# Design review: a minibinder against ribosome modulation factor

The target is ribosome modulation factor from Spartinivicinus.

Target sequence: MTKKEAPDQSDTSEMGECSLDDLTNAYQQGYQAGIRTIFNLPPYQHKRLAAAWLAGFDDGLHQYELSISAA

Starting binder sequence: SMTYEEIRNEMLEDVKEVIKENGSSISEEEVEKLVSELLDLLVKYQETGGKDEKINQKLIFSVGALAYVFTVPKSEIEKIVEKVLELLAQ

Modelled complex:
């Protein structure tokens, strides 16, 4: 009877190697989609870039919501 | 007045403290690299007197991206940036 030590491996090959420029561009693209209320999926396979896009989207959507509540 | 390396070290310590208070698991090596890149951008911002729209926009979005990566409130990164700009202006 074998015990499996199931590896809890995260996929780290797509994390930890993004430059500030790459992260900033992904965040900016998400922000622009959010402020325009364009509900797309992140256009990135790299997990950190996809997450930066989503963070930007959330911030852009929040800014849009603030702009319509000012009326 | 402070040297570039003295400002970088102080900025890095401030960032590490905020990360520690917020529980991020990002590696110190990655933090150091991103902080150095942000400082280089801040130096360019200071050199252009805040008048290069392309640099200004990049700085705004870099702060937002780093708040996510460091898992800290954006306002904490903004405070550190403001302090560093004051140090660079000396």
């Amino acid at each position: 009877m074998t015990k499996k030590e199931a590896p809890d491996q995260s996929d780290t090959s797509e994390m930890g190697e993004c430059s500030l420029d790459d992260l900033t561009n992904a965040y900016q693209q998400g922000y622009q989609a959010g402020i325009r209320t364009i509900f797309n999926l992140p256009p990135y396979q790299h997990k950190r870039l996809a997450a930066a896009w989503l963070a930007g989207f959330d911030d852009g959507l929040h800014q849009y919501e603030l702009s319509i509540s000012a009326a | 007045s402070m040297t570039y390396e003295e400002i970088r070290n102080e900025m890095l310590e401030d960032v590490k403290e905020v990360i520690k208070e917020n529980g991020s698991s990002i590696s110190e090596e990655e933090v150091e690299k991103l902080v150095s890149e942000l400082l280089d951008l801040l130096v360019k911002y200071q050199e252009t007197g805040g008048k290069d729209e392309k640099i200004n926009q990049k700085l705004i979005f870099s702060v937002g991206a780093l708040a996510y990566v460091f898992t800290v409130p954006k306002s904490e990164i903004e405070k550190i940036v403001e302090k560093v700009l004051e140090l660079l202006a000396q």

All structures and binding outcomes here are computed predictions, untested by experiment.

## 1. K33M

The K33M design likely binds on par with the starting binder, which remains the incumbent. Lys33, on binder helix 2, has no stable target contact, and methionine only grazes target Cys18, so little changes at the interface.

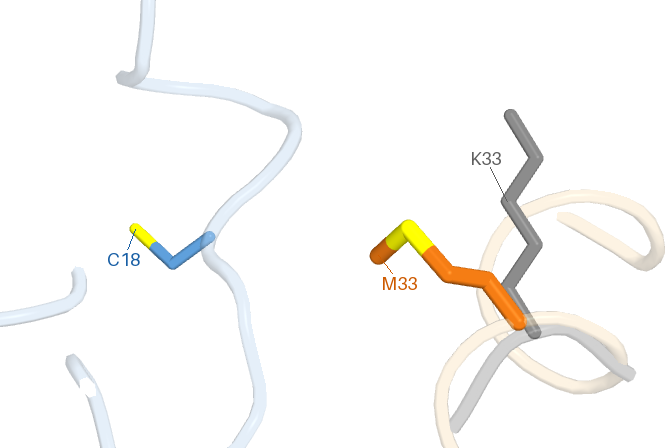
K33M near target Cys18, with the old side chain in gray, the new one in orange and the target's residues in blue. Throughout, dashed lines are the polar contacts of just the one model drawn; some don't hold up in repeat predictions, and the text doesn't count them.

## 2. A65F

For the A65F design, the predicted strength of binding shrinks. Ala65, on binder helix 3, rests against target Leu23 and Tyr27. Phenylalanine also reaches target Leu20 and Thr24 and makes a backbone hydrogen bond to Tyr27, but the pose shifts. Despite new contacts elsewhere, binder Glu30 loses its salt bridge to target Arg48, Leu34 its packing against Leu23, and Glu37 its hydrogen bond to the Leu20 backbone. The ring probably needs more room than the original pose allows, and alanine stays.

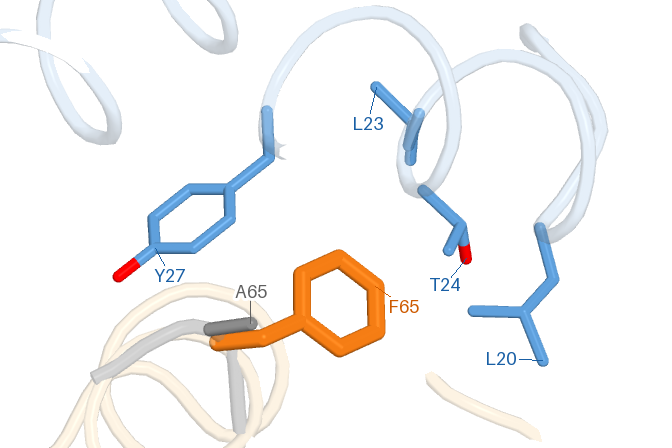
A65F with target Leu20, Leu23, Thr24 and Tyr27, the old binder overlaid on the new pose.

## 3. E30D and F61L

The predicted effect of E30D with F61L is strongly unfavorable for binding. In the incumbent, Glu30 on helix 2 pairs with target Arg48, while Phe61 on helix 3 lies against target Tyr27, Gln28 and Tyr31. The substitutions shorten the acid and remove the aromatic ring. No reliable bound arrangement emerges, so neither can be singled out, and both are dropped.

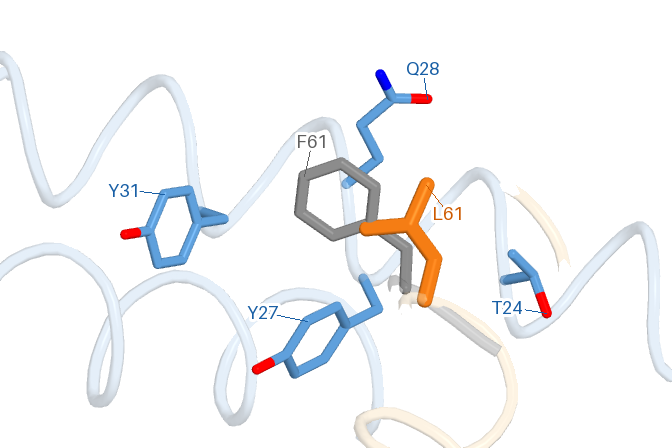
F61L with target Thr24, Tyr27, Gln28 and Tyr31.

## 4. L34Y and F61L

Once L34Y and F61L are made, the modeled interaction with the target is undermined. On binder helix 2, Tyr34 keeps leucine's contacts with target Leu20 and Leu23 and adds a hydrogen bond to the Cys18 backbone. Binder Leu61 trades target Tyr31 for Thr24, and the salt bridge from binder Lys74 to target Asp59 disappears. Losing aromatic packing against Tyr31 is a plausible cost, though the substitutions are not separated. The incumbent stands.

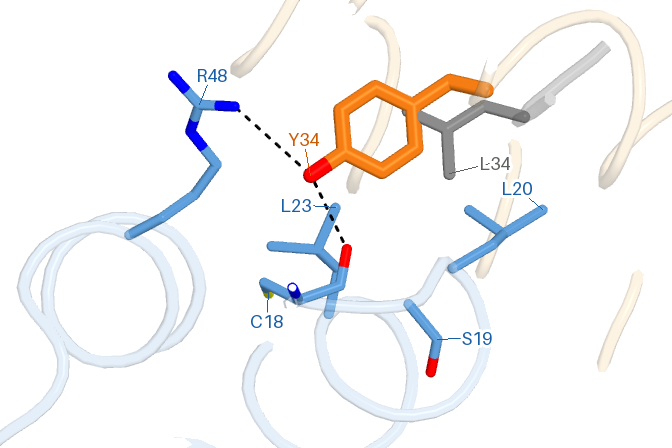
L34Y with target Cys18, Ser19, Leu20, Leu23 and Arg48.

## 5. A65L and K74E

The design with A65L and K74E is predicted to bind far more loosely than the incumbent and is discarded. It cannot be placed on the target with confidence, so any explanation rests on the old contacts. Leucine may crowd target Leu23 and Tyr27, while reversing the charge of Lys74, on binder helix 4, would turn attraction to target Asp59 into repulsion.

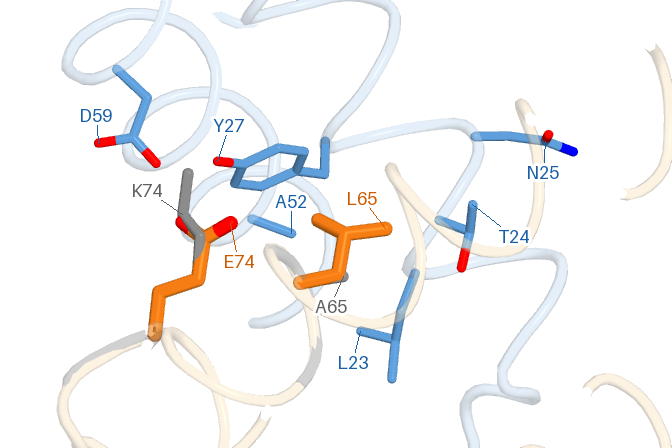
A65L and K74E overlaid on the earlier design's pose, with target residues including Leu23, Tyr27 and Asp59.

## 6. F61R and A65G

With F61R and A65G, the computed strength of binding falls sharply, and neither is kept. The bound position is too uncertain to read contacts from. Arginine puts a flexible, charged chain where a ring meets target Tyr27 and Tyr31, and glycine removes the methyl group facing target Leu23 and Tyr27. Either could weaken the packing of binder helix 3.

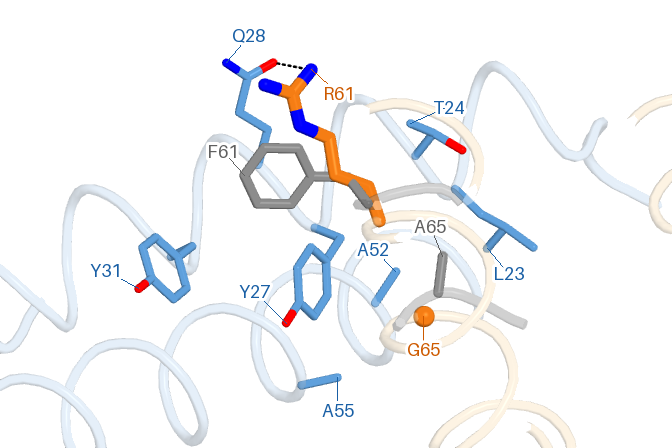
F61R and A65G with target residues including Leu23, Tyr27, Gln28 and Tyr31.

## 7. I60F

The expected effect of I60F is favorable for binding. Ile60, on binder helix 3, makes no consistent contact, whereas phenylalanine packs against target Tyr31. The larger ring apparently extends the nonpolar interface at a tyrosine that binder Phe61 already touches. This design becomes the incumbent.

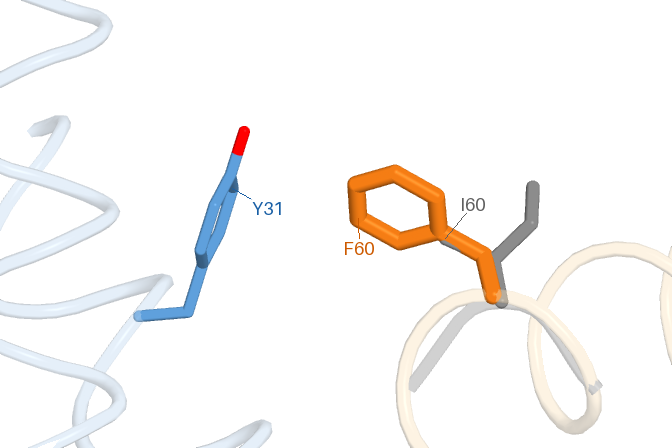
I60F with target Tyr31.

## 8. F61L and A65F

Once F61L and A65F are introduced, the predicted interaction is severely undermined, and the incumbent stays. No dependable pose results. A65F is already unfavorable alone, and removing the binder ring that meets target Tyr27, Gln28 and Tyr31 may compound the damage.

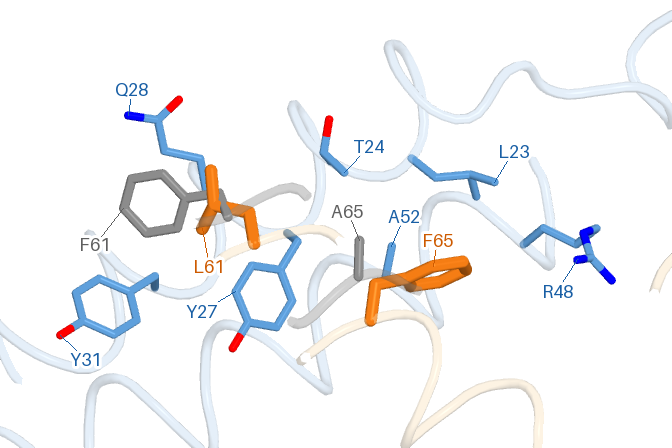
F61L and A65F with target residues including Leu23, Tyr27, Gln28 and Tyr31.

## 9. A65G

The A65G design is expected to bind much more loosely than the incumbent. Binder Ala65 nestles against target Leu23 and Tyr27, but glycine retains only a faint contact with Tyr27. The missing methyl probably leaves a gap, and glycine's flexibility may also destabilize the helix. Alanine is retained.

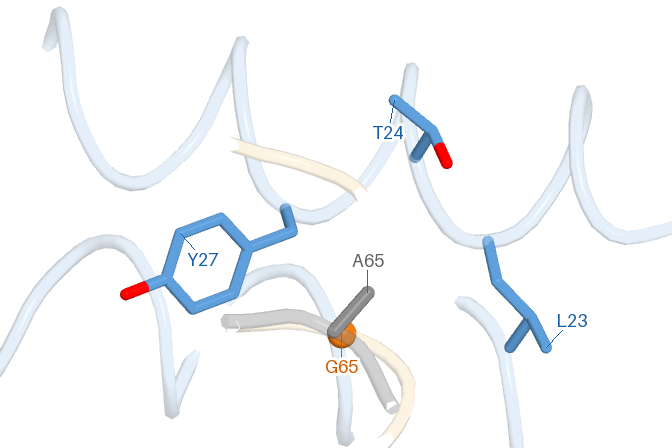
A65G with target Leu23, Thr24 and Tyr27.

## 10. F61N

For the F61N design, the modeled strength of binding declines. Asparagine touches target Thr24 and Tyr27 but gives up phenylalanine's contacts with Gln28 and Tyr31. Binder Ser62 also loses its hydrogen bond to target Thr24, and binder Leu34 its packing against target Leu20. New contacts with target Arg48, Ala52 and Leu54 apparently cannot make up for a small polar group replacing the ring, so the incumbent holds.

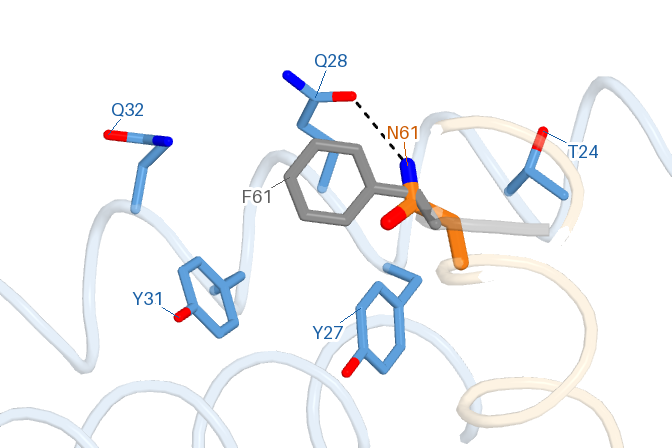
F61N with target Thr24, Tyr27, Gln28, Tyr31 and Gln32.

## 11. Q57M and K58H

The computed effect of Q57M with K58H is neutral for binding. On binder helix 3, residue 57 only brushes target Gln28 before and after. His58 replaces the lysine's salt bridge to target Asp21 with a hydrogen bond, plus packing against Asp21 and Thr24. This looks like an even trade, and neither substitution is carried forward.

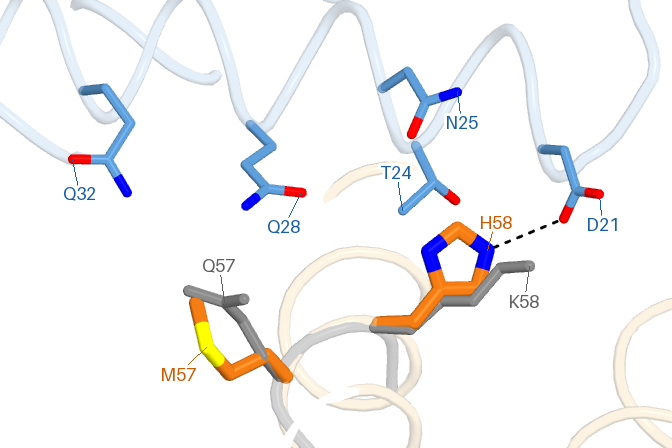
Q57M and K58H with target residues including Asp21, Thr24 and Gln28.

## 12. F61Y and Y68Q

Once F61Y and Y68Q are made, the predicted interaction with the target is strengthened. Binder Tyr61 preserves the ring's packing against target Tyr27, Gln28 and Tyr31 and adds a hydrogen bond to Gln32, as its hydroxyl allows. Farther along helix 3, Gln68 keeps the contacts with target Ala51 and Ala55 but not Ala52. Binder Lys74 also gains a hydrogen bond to target Tyr27.

The added polar contacts may explain the gain, but neither substitution is tested alone. Both join I60F in the new incumbent.

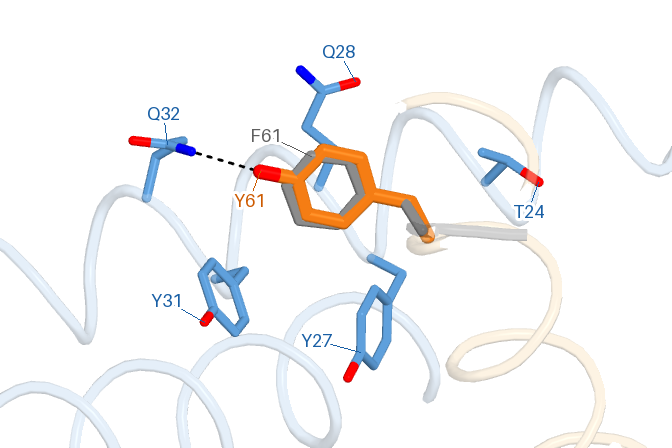
F61Y with target Thr24, Tyr27, Gln28, Tyr31 and Gln32.

## 13. A65V

The A65V design is predicted to bind on par with the incumbent. Valine keeps alanine's contacts with target Leu23 and Tyr27 and reaches Ala52, while binder Lys74 loses its hydrogen bond to target Tyr27. The site seems to accept a little extra bulk without net benefit, so alanine remains.

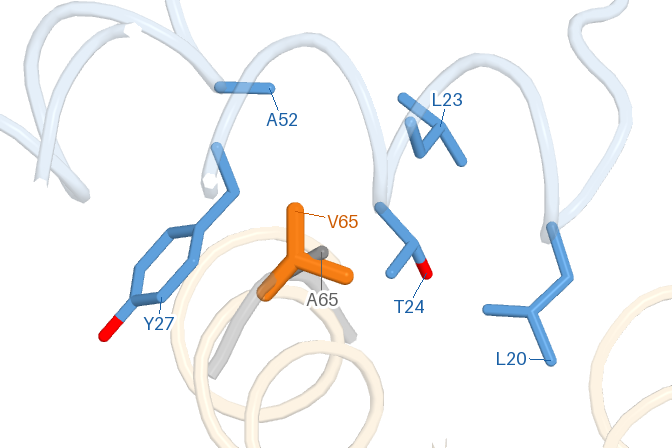
A65V with target Leu20, Leu23, Thr24, Tyr27 and Ala52.

## 14. K33Y

For the K33Y design, the expected strength of binding persists. In the current incumbent, Lys33 forms a salt bridge with Glu17 in a target loop. Tyrosine instead leans on Glu17 and hydrogen-bonds to the backbone of target Cys18. These contacts appear to offset the lost charge pair, and the incumbent is unchanged.

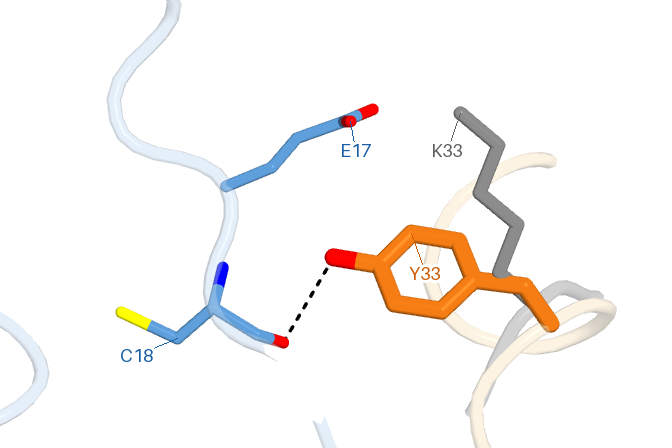
K33Y with target Glu17 and Cys18.

## 15. E37L

The modeled effect of E37L is unfavorable for binding, and it is not adopted. Glu37, on binder helix 2, both packs against target Leu20 and hydrogen-bonds to its backbone, whereas leucine can only pack. Binder Leu34 also loses contact with target Leu23, and binder Lys74 its hydrogen bond to target Tyr27, suggesting that the glutamate helps seat the wider interface.

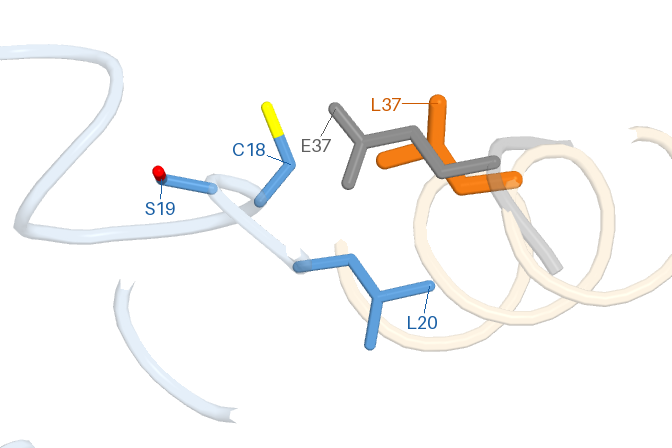
E37L with target Cys18, Ser19 and Leu20.

## 16. E37V

Once E37V is made, the computed interaction is weakened. Valine likewise touches target Leu20 without the backbone hydrogen bond, and the same contacts of binder Leu34 and Lys74 disappear. Matching results from differently sized nonpolar residues point to the missing hydrogen-bond acceptor as the likely cause. Glutamate stays.

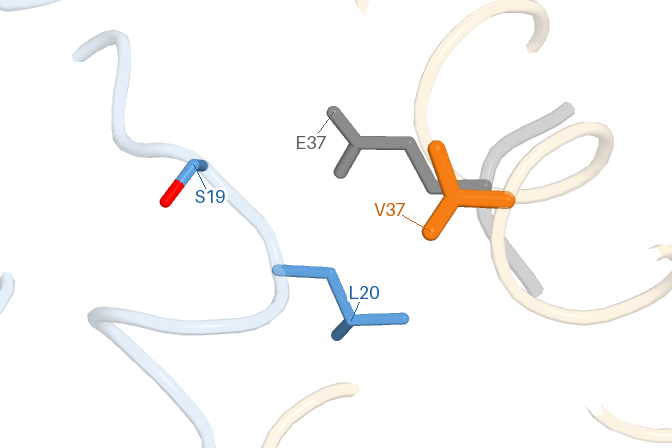
E37V with target Ser19 and Leu20.

## 17. E30A

The E30A design is expected to bind about as tightly as the incumbent, which is kept. Alanine gives up the salt bridge to target Arg48 and makes no lasting contact in its place, so that bridge appears dispensable. This casts suspicion on F61L in design 3, although aspartate could carry its own cost.

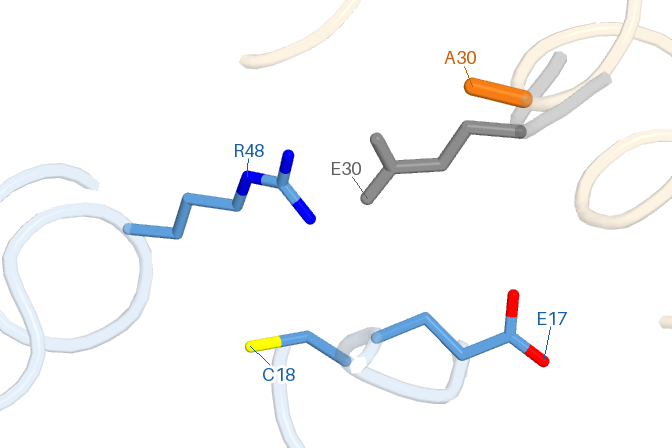
E30A with target Glu17, Cys18 and Arg48.

## The resulting design and what the target favors

The best design overall is design 12, which carries I60F, F61Y and Y68Q. It is predicted to bind far better than the starting binder, and its interface is modeled with confidence.

Final binder sequence: SMTYEEIRNEMLEDVKEVIKENGSSISEEEVEKLVSELLDLLVKYQETGGKDEKINQKLFYSVGALAQVFTVPKSEIEKIVEKVLELLAQ

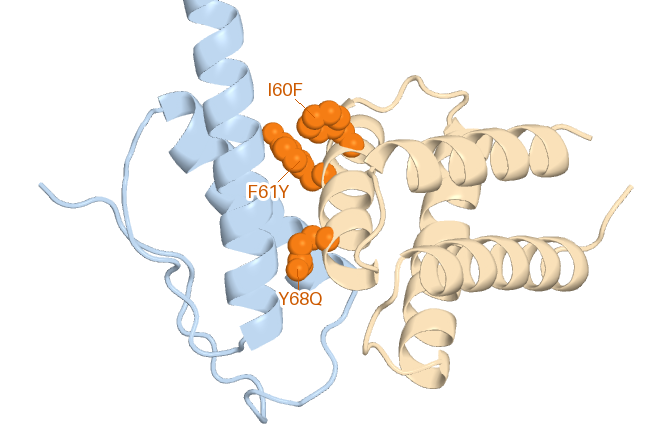
The final complex, with the target in pale blue, the binder in pale orange and the side chains changed by I60F, F61Y and Y68Q as orange spheres.

The predictions favor aromatic side chains at binder positions 60 and 61, gathered around target Tyr31. The best combination has phenylalanine at 60 and tyrosine at 61, reaching target Gln32, together with glutamine at 68. Binder position 65 calls for a small nonpolar group, alanine or valine, against target Leu23 and Tyr27. Binder position 37 favors glutamate, which can accept a hydrogen bond from the backbone of target Leu20.

Binder Leu34, Ser62, Leu66 and Val69 cover the target patch around Leu20 and Leu23, and binder Lys74 pairs with target Asp59, though none is tested alone. The salt bridges from binder positions 30, 33 and 58 appear replaceable. The predictions argue against glycine or phenylalanine at 65 and leucine or valine at 37. They also disfavor every design that removes the ring at 61, as well as leucine at 65 combined with a charge reversal at 74.